The binder covers a largely helical surface of ribosomal protein uL29 from Myxococcia, spanning an acidic stretch near the N-terminus and part of a helix much later in the chain. It is an antibody Fv, and both structures and outcomes here are model predictions, untested at the bench.

Target: MSDVAEANALRERTDEELQSFIKEKQHELFRLRFQHFTGQLENTAKMKAVRREVARAKTLWAERHPSQRARLRAGGGEQGAES

Starting antibody: VH: EVQLQESGPSLVKPSQTLSLTCSVTGDSITSGSWSWIRKFPGNKLEYMGYIRTDGSTRYHPSLKSRISITRDTSKNQHYLQLSSVTTEDTATYYCANGRNDYWGEGTLVTVSA VL: DIVLTQSPATLSVTPGDSVSLSCRASQSISSALHWYQQKSHESPRLLIKYASQLESGIPSRFSGSGSGTDFTLSINSVETEDFGMYFCQQSYRTHITFGGGTKLEIK

Computed backbone of the complex, before any changes:
Amino acid sequence: MSDVAEANALRERTDEELQSFIKEKQHELFRLRFQHFTGQLENTAKMKAVRREVARAKTLWAERHPSQRARLRAGGGEQGAES
Amino acid sequence: EVQLQESGPSLVKPSQTLSLTCSVTGDSITSGSWSWIRKFPGNKLEYMGYIRTDGSTRYHPSLKSRISITRDTSKNQHYLQLSSVTTEDTATYYCANGRNDYWGEGTLVTVSA
Amino acid sequence: DIVLTQSPATLSVTPGDSVSLSCRASQSISSALHWYQQKSHESPRLLIKYASQLESGIPSRFSGSGSGTDFTLSINSVETEDFGMYFCQQSYRTHITFGGGTKLEIK
């Protein structure tokens, strides 16, 4: 699946779903990083793939909420948006 | 240019299933998501649900037991089925793309004995 | 459910007036609020997405603002073609909802 097709598939998600996706993938990335640090991760390609998924989702969030871009990067995508 | 057109019966009896077709031209229905929205008498809008590019669906919780949104990619059509209708389901039914920037003309469906 | 409350229900104005339409959400929806216009016998038309992003082809006299629970659609110098219904809609959660609408009518 191309990067454009994967980005378009994410556009179907509501904000809440997108926040949950980012949170879940960040958790997965944390687990993979721990496995890599301890020598338990045999194939690091999964880490790169998950990192790309997180980046793609954060880019979509920033496109939807340009005034909140800095908050998303700092806060990990939770309900950090305030007026 | 993407165009959407609703078709189906204008009159349905209570307890029957309402079946509507949305025909899409100018784009493939596999390239995006597609939604159904209805407008009740009194100008109230209800987002009924949508079908995603992977075929999965999301429905309004009050309709979840009665609604089905499906598609036929070979005909470039998507469909609404609403079972066990009552007079409260009388509305103008619209199909739209997932971003809601393209809408069909709408079709009035009256549920009456 | 996220309830969107639009006010006023009806707004009577003279062409050339500037107006503001309100949409209040029952809980924070960040910026996931969209505005639609619907004229008699027409389908809804998307005006503003994500609180403040003007949709392509919509005149610049339309603008949107707000975040969290309080949102405003502004029309600077209303034109005769602007009369009709205006709806807000949230996409924060999968149970997508619309507001009850504001009717903009000629005084």
């Amino acid at each position: 699946m191309s990067d454009v097709a994967e980005a378009n598939a994410l556009r179907e998600r509501t904000d809440e779903e997108l926040q949950s996706f980012i949170k879940e993938k960040q958790h997965e990335l944390f687990r993979l990083r721990f496995q890599h640090f301890t020598g338990q991760l045999e194939n690091t390609a999964k880490m790169k793939a998950v990192r790309r998924e997180v980046a793609r989702a954060k880019t979509l969030w920033a496109e939807r909420h340009p005034s909140q871009r800095a908050r998303l990067r700092a806060g990990g995508g939770e309900q950090g948006a305030e007026s | 240019e993407v165009q959407l057109q609703e078709s189906g019966p204008s009159l349905v009896k209570p307890s029957q299933t309402l079946s509507l077709t949305c025909s899409v031209t100018g784009d493939s229905i596999t390239s995006g998501s597609w939604s159904w929205i209805r407008k009740f008498p009194g100008n109230k809008l209800e987002y009924m649900g949508y079908i995603r590019t992977d075929g999965s669906t999301r429905y309004h919780p009050s309709l979840k037991s009665r609604i089905s949104i499906t598609r036929d990619t070979s005909k470039n059509q998507h469909y609404l089925q609403l079972s066990s209708v009552t007079t409260e389901d009388t509305a103008t039914y619209y199909c739209a793309n997932g971003r809601n920037d393209y809408w069909g003309e709408g079709t009035l469906v009256t549920v009456s004995a | 459910d996220i309830v969107l409350t639009q006010s006023p229900a009806t707004l009577s104005v003279t062409p050339g007036d500037s107006v503001s339409l309100s949409c209040r959400a029952s809980q924070s929806i960040s910026s996931a609020l969209h505005w639609y216009q619907q004229k008699s016998h027409e389908s809804p038309r998307l005006l503003i997405k994500y609180a403040s992003q003007l949709e392509s082809g919509i005149p610049s006299r339309f603008s949107g603002s707000g975040s969290g629970t309080d949102f405003t659609l502004s029309i600077n110098s209303v034109e005769t073609e602007d009369f009709g219904m205006y709806f807000c809609q949230q996409s924060y959660r999968t149970h997508i909802t619309f507001g009850g609408g504001t009717k903009l009518e000629i005084k």

Heavy-chain residues carry the prefix H:, light-chain residues L:, and target residues none. Numbering runs sequentially along each chain, without an antibody numbering scheme. At the start, the heavy chain meets Glu12 and Glu17, while the light chain meets Asp15, Glu16, Glu63 and Arg64. Each mutant is compared with the parent, the best design so far.

## Isoleucine and lysine in the heavy chain

What does H:Thr53Ile/H:Gly98Lys do? Predicted affinity stays about the same, so the parent is kept. In CDR-H2, isoleucine gives up threonine's hydrogen bonds to Glu12 and rests against Asn8 and Ala9. In CDR-H3, where glycine made no lasting contact, lysine lies along Glu12 and hydrogen-bonds to its backbone. Gains and losses may cancel.

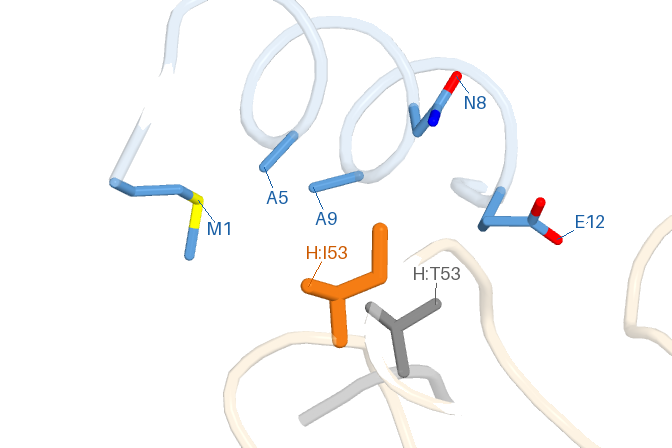
H:Thr53Ile near Asn8, Ala9 and Glu12, with the old side chain gray, the new one orange and target residues blue. Throughout, dashed lines are the polar contacts of just the one model drawn; the text counts only contacts that most of the models share.

## CDR-L1 and CDR-L3

How does L:Ser30Ile/L:Arg93Lys fare? It is expected to help, and becomes the parent. The CDR-L1 serine only grazed Asp15, His65 and Gln68, whereas isoleucine nestles against Trp61, His65 and Gln68. In CDR-L3, arginine's salt bridge to Glu16 gives way to a lysine that just brushes Thr14 and Glu16. The nonpolar contact with the aromatic rings is the likelier benefit, though neither change is tried alone.

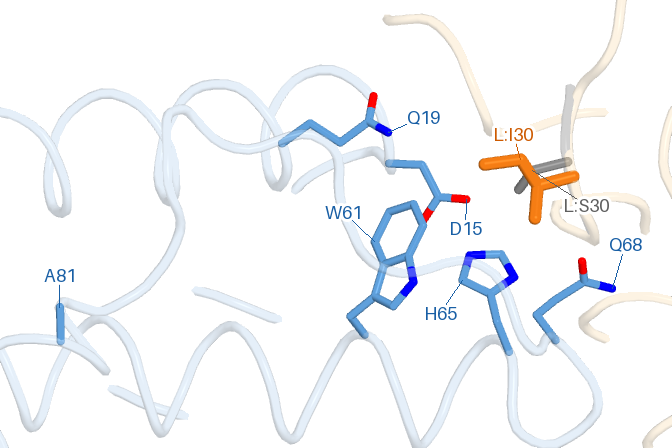
L:Ser30Ile with Asp15, Trp61, His65 and Gln68.

## Two heavy-chain glycines

What follows from H:Gly32Leu/H:Gly98Lys? Predicted affinity increases, and both changes are carried forward. H:Lys98 again lies along Glu12 and bonds to its backbone, now adding a salt bridge to Glu17. A long, positive side chain suits this acidic stretch. The CDR-H1 leucine, like the glycine, hardly meets Glu12, but its neighbor H:Ser33 gains a hydrogen bond there as H:Thr53 loses contact. The credit belongs to the pair.

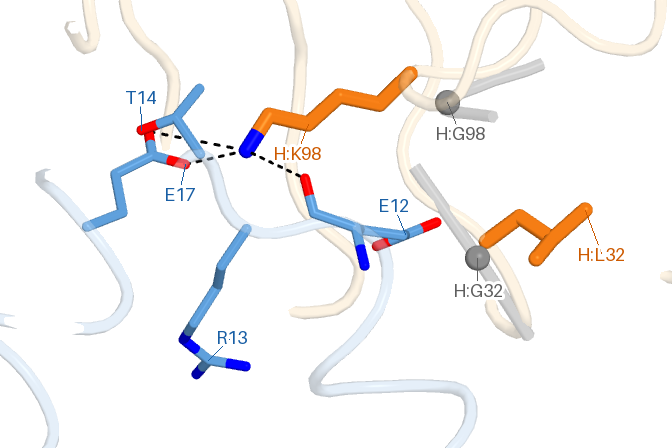
H:Gly32Leu/H:Gly98Lys near Glu12 and Glu17, with the old binder laid onto the new pose.

## Asparagine and glycine

Does H:Ser33Asn/L:Gln53Gly help? It is expected to hurt, and the parent stays. Asparagine in CDR-H1 keeps serine's hydrogen bonds to Glu12 and adds close contact, as does H:Leu32. Glycine in CDR-L2, however, has no side chain to replace glutamine's bond to the Glu63 backbone. That is the visible loss, although crowding at Glu12 could also contribute.

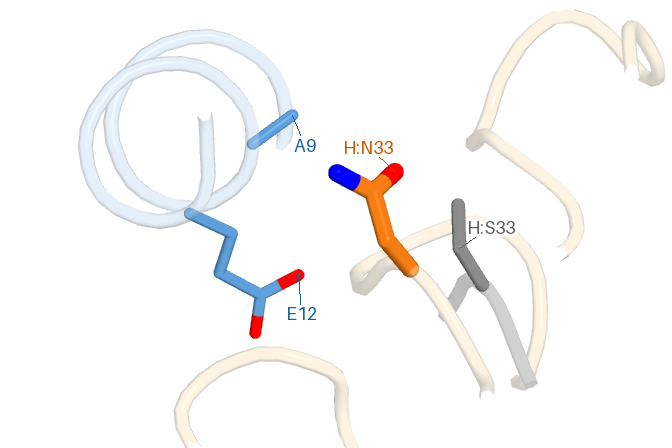
H:Ser33Asn beside Ala9 and Glu12.

## Valine and glutamine

What about H:Leu32Val/H:Arg99Gln? Predicted affinity decreases. Valine only skims Glu12, as leucine did. In CDR-H3, arginine lay against Arg11 and Glu12, but glutamine holds no steady contact. The shorter, neutral side chain may lack both the reach and the attraction for this acidic region.

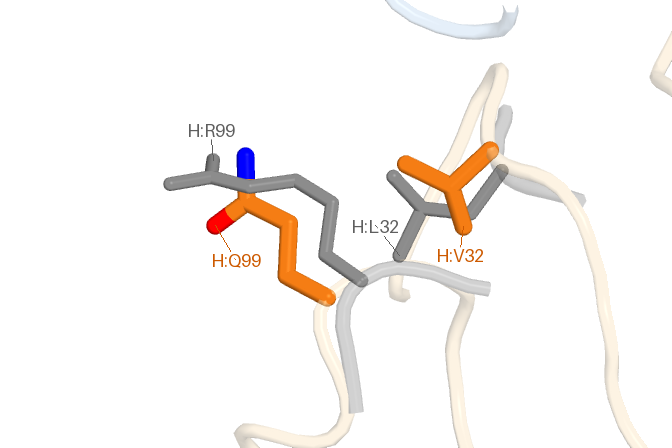
H:Leu32Val/H:Arg99Gln, with the old binder laid onto the new pose and no target residue near enough to draw.

## CDR-H2 and CDR-L1

Where does H:Tyr50Ile/L:Ile29Lys lead? To a large drop in predicted affinity. In the parent, the CDR-H2 tyrosine hydrogen-bonds to Glu17; isoleucine has no hydroxyl and merely grazes Glu12. In CDR-L1, lysine loses the faint contact with Asp15 and His65, and neighboring L:Ile30 leaves Trp61, His65 and Gln68, perhaps because the loop shifts. New contacts elsewhere, including an L:Ser31 bond to Asp15, do not compensate.

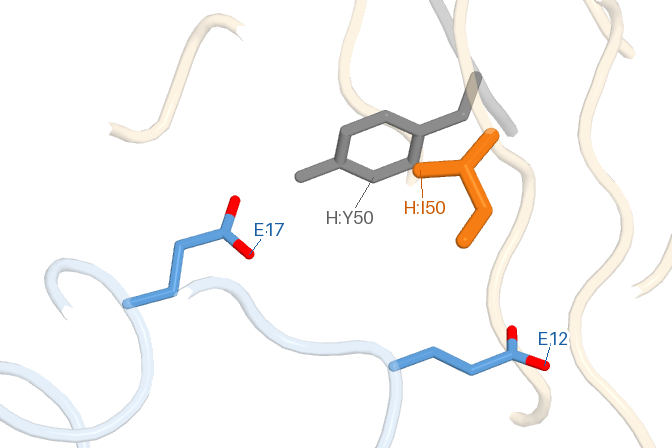
H:Tyr50Ile with Glu12 and Glu17.

## Glycine and methionine

How does H:Ser33Gly/L:Gln53Met compare? It is expected to hurt. Glycine retains the backbone hydrogen bond to Glu12 but loses the one from serine's hydroxyl. Methionine leans on Arg64 instead of bonding to the Glu63 backbone, and L:Thr94 slips off Glu17. Nonpolar contact seems a poor exchange for these polar bonds.

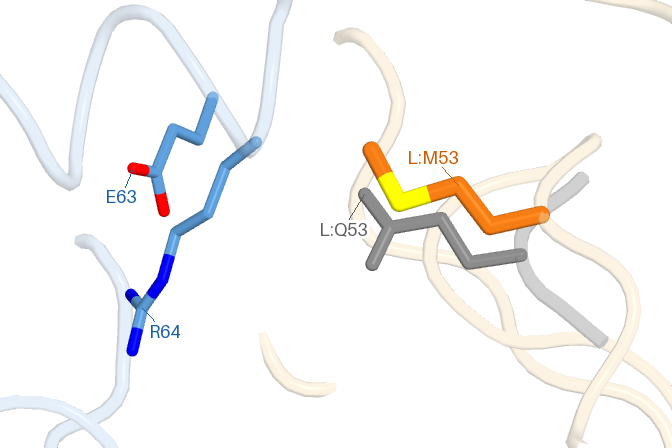
L:Gln53Met beside Glu63 and Arg64.

## CDR-L1 and CDR-L2

Is L:Ile30Val/L:Gln53Arg an improvement? No, predicted affinity decreases. Arginine preserves the bond to the Glu63 backbone, though it brings a positive charge near Arg64. Valine, one carbon shorter than isoleucine, still meets His65 and Gln68 but no longer Trp61. The missing tryptophan contact is a plausible cause.

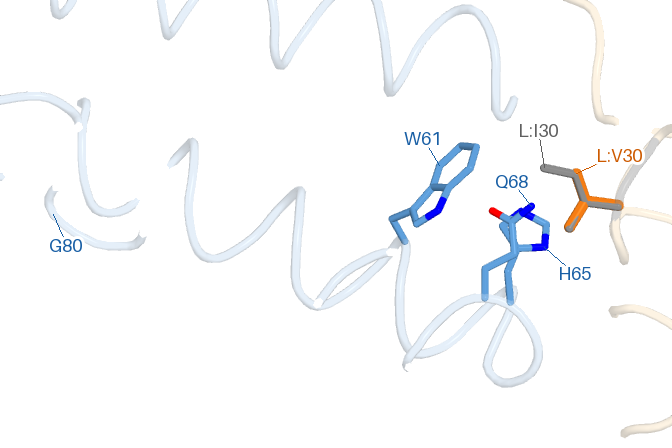
L:Ile30Val with Trp61, His65 and Gln68.

## CDR-H3 and CDR-L3

What happens with H:Lys98Leu/L:Thr94Ser? Predicted affinity falls sharply. Leucine cannot form lysine's salt bridge to Glu17 or its bond to the Glu12 backbone, and makes no lasting contact. In CDR-L3, serine keeps threonine's hydrogen bonds to Glu16 but, lacking the methyl group, loses contact with Glu17. Both changes thus withdraw from Glu17, with the lysine probably the greater loss.

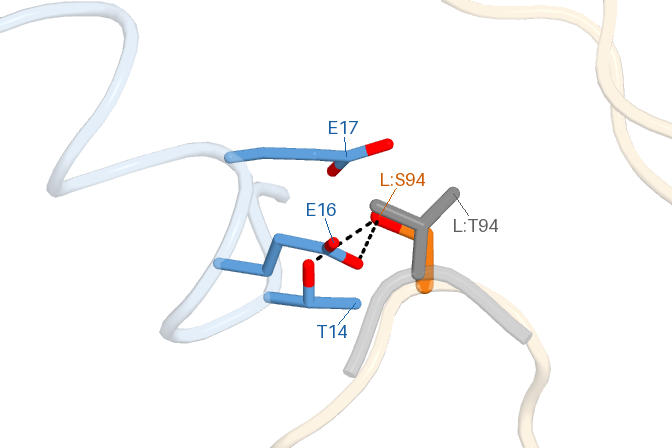
L:Thr94Ser with Thr14, Glu16 and Glu17.

## Asparagine and phenylalanine

What is the effect of H:Arg99Asn/L:Ile30Phe? It is expected to hurt badly. Asparagine, like glutamine before it, abandons Arg11 and Glu12. Phenylalanine touches Trp61 and Gln68 but misses His65, suggesting that a flat ring fits less well than isoleucine. CDR-L3 contacts also shift: L:Tyr92 gains a bond to Gln19, while L:Thr94 loses one to Glu16 and L:Ile96 leaves Thr14.

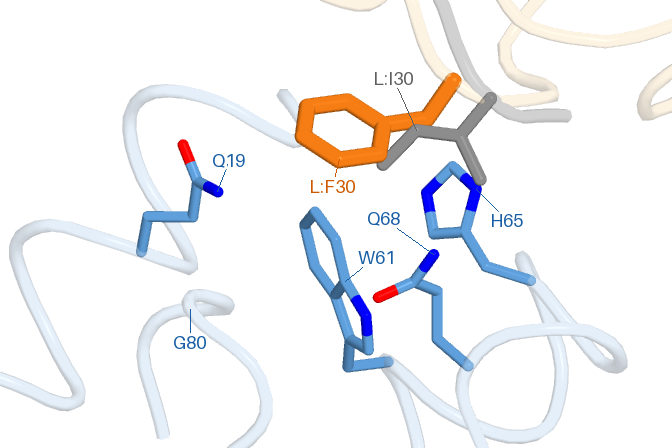
L:Ile30Phe among Gln19, Trp61, His65 and Gln68.

## Isoleucine and threonine

How does H:Thr53Ile/L:Ser91Thr turn out? Predicted affinity increases, making this the new parent. H:Thr53 has no steady contact by this stage, so isoleucine sacrifices no bond as it settles against Met1, Ala5, Asn8 and Ala9, a largely nonpolar patch. H:Leu32 also gains contact with Asn8. In CDR-L3, threonine keeps serine's backbone-to-backbone bond with Asp15.

The isoleucine is the likelier contributor, though it is not isolated. In the first mutant, the same change cost hydrogen bonds to Glu12, which suggests that its value depends on the parent.

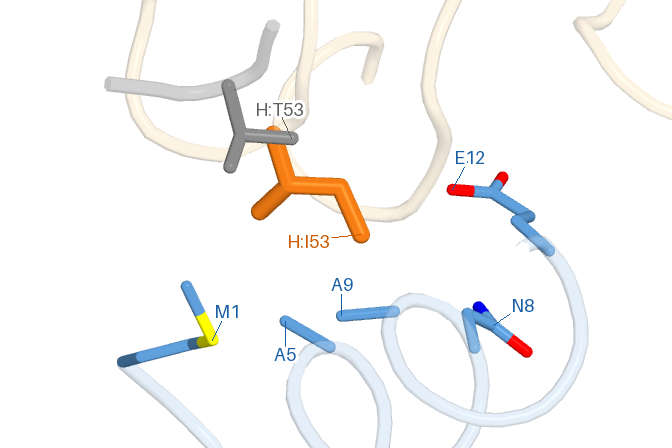
H:Thr53Ile with Met1, Ala5, Asn8, Ala9 and Glu12.

## Tyrosine and glycine

Does H:Arg99Tyr/L:Tyr92Gly pay off? No, predicted affinity decreases steeply. The new tyrosine removes a like-charge pairing with Arg11, bonds to its backbone and still touches Glu12, which looks favorable locally. But glycine in CDR-L3 loses the ring that lay against Asp15, keeping only the backbone bond to Glu16. H:Leu32 also leaves Asn8, and H:Ile53 leaves Met1 and Ala5. These losses may outweigh the gains, which include an H:Arg58 salt bridge to Glu17.

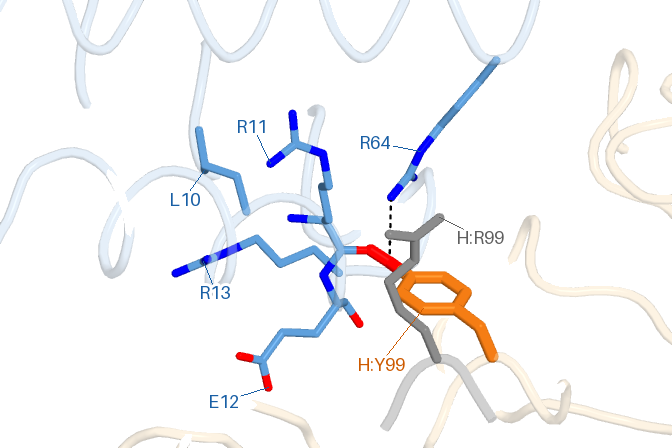
H:Arg99Tyr near Arg11, Glu12 and Arg13.

## CDR-H1 and CDR-H2

What comes of H:Ser33Tyr/H:Tyr50His? A large loss of affinity is predicted. Tyrosine at H:33 touches Ala9 and Glu12 and bonds to the Ala9 backbone, but forfeits serine's bonds to Glu12. Histidine at H:50 loses the Glu17 bond and finds no replacement. H:Ser31 and H:Leu32 release Asn8, and H:Ile53 leaves Ala5, as though the bulky ring displaces the loops.

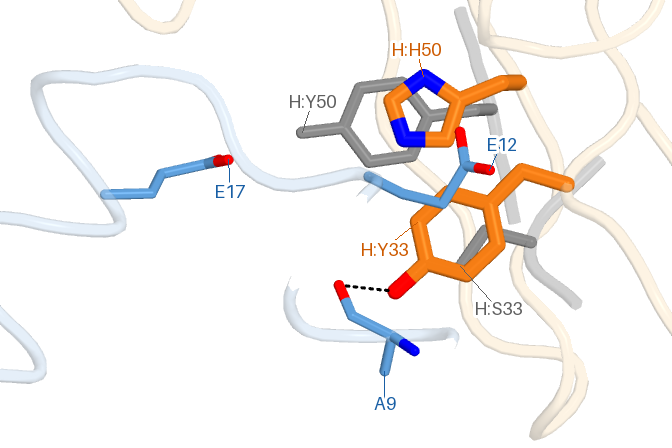
H:Ser33Tyr/H:Tyr50His with Ala9, Glu12 and Glu17.

## CDR-H1 and CDR-L1

How is H:Leu32Ile/L:Ile30Tyr tolerated? Poorly, with a marked decrease in predicted affinity. Isoleucine loses leucine's contact with Asn8 and only brushes Glu12. H:Ser31 loses its Asn8 bond too, and H:Ile53 leaves Met1 and Ala5, so branching nearer the backbone may disturb this region. Tyrosine at L:30 meets His65 and Gln68 but misses Trp61. Like valine and phenylalanine, it covers only part of isoleucine's patch.

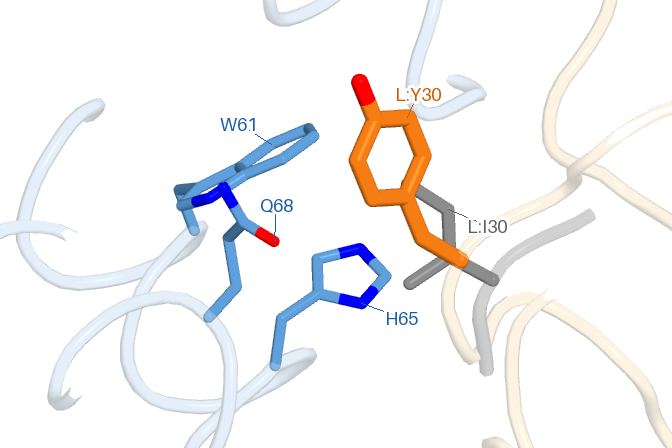
L:Ile30Tyr with Trp61, His65 and Gln68.

## Two asparagines

What does H:Tyr50Asn/L:Lys93Asn bring? It is expected to hurt considerably. Asparagine at H:50 makes no steady contact, so the Glu17 bond disappears. L:Lys93 forms a salt bridge to Glu16 in the current parent, whereas neutral asparagine simply rests against it. H:Ser33 also loses its bonds to Glu12, and new contacts there from H:Arg52 and H:Ile53 apparently cannot make up the difference.

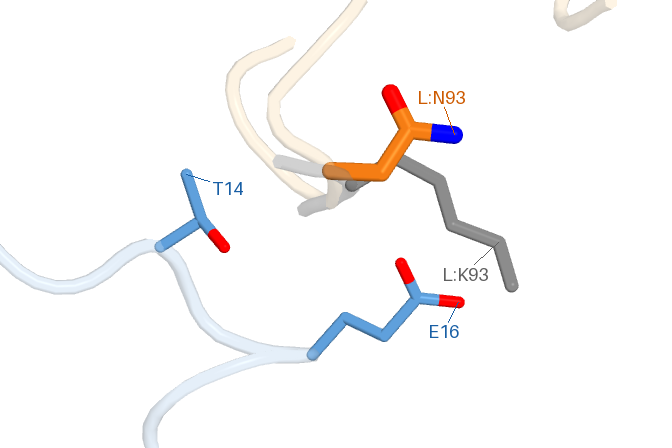
L:Lys93Asn beside Thr14 and Glu16.

## Histidine and tyrosine

What is the result of H:Tyr50His/L:Thr94Tyr? Predicted affinity drops a long way, and the parent is retained. Histidine again fails to bond to Glu17. Tyrosine at L:94 keeps the backbone bond to Glu16 and the contact with Glu17, but loses threonine's side-chain bond to Glu16. Both positions seem to need a hydroxyl at a particular distance from the backbone.

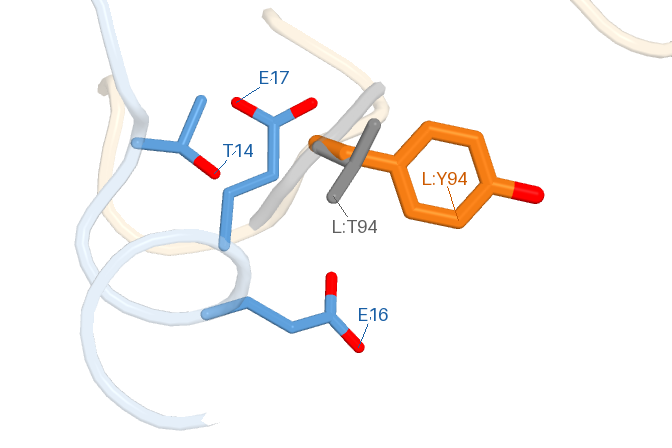
L:Thr94Tyr with Thr14, Glu16 and Glu17.

## The resulting design

The best design carries H:Gly32Leu/H:Thr53Ile/H:Gly98Lys and L:Ser30Ile/L:Ser91Thr/L:Arg93Lys. Its interface is modelled with confidence, and its predicted affinity is far higher than that of the starting antibody.

Final antibody: VH: EVQLQESGPSLVKPSQTLSLTCSVTGDSITSLSWSWIRKFPGNKLEYMGYIRIDGSTRYHPSLKSRISITRDTSKNQHYLQLSSVTTEDTATYYCANKRNDYWGEGTLVTVSA VL: DIVLTQSPATLSVTPGDSVSLSCRASQSIISALHWYQQKSHESPRLLIKYASQLESGIPSRFSGSGSGTDFTLSINSVETEDFGMYFCQQTYKTHITFGGGTKLEIK

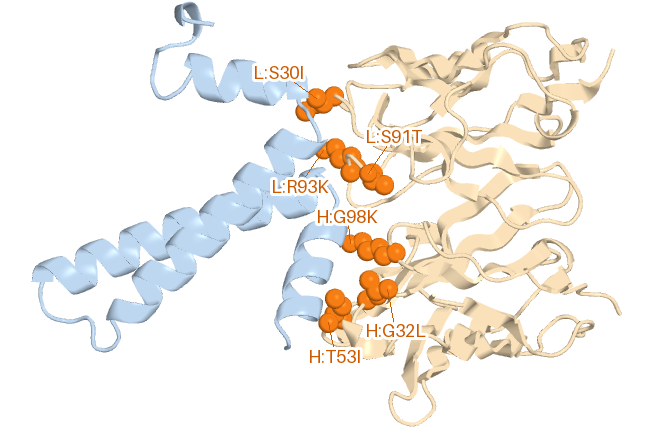
The whole final complex, with the target pale blue, the binder pale orange and side chains that differ from the start as orange spheres.

## What this target wants

Because every mutant pairs two changes, preferences at single positions remain inferences. At the acidic center, the predictions favor positive charges and well-placed hydroxyls. H:Lys98 spans Glu12 and Glu17, H:Arg99 lies against Glu12, and L:Lys93 pairs with Glu16. H:Ser33 bonds to Glu12, H:Tyr50 to Glu17, and L:Thr94 to Glu16. The backbones of L:Thr91 and L:Tyr92 hold Asp15 and Glu16, with the tyrosine ring against Asp15.

On either side, the predictions favor aliphatic side chains of the appropriate shape: H:Ile53 against Met1, Ala5, Asn8 and Ala9, H:Leu32 against Asn8, and L:Ile30 against Trp61, His65 and Gln68. Nearby, L:Gln53 offers a neutral hydrogen-bond donor to the Glu63 backbone, and L:Tyr50 holds Arg64.

The predictions argue against removing the positive charges at H:98, H:99 and L:93, replacing H:Tyr50, or placing aromatic rings at H:33, L:30 and L:94. Even conservative swaps, such as valine at L:30 or isoleucine at H:32, lose contacts and occur in mutants expected to bind more weakly.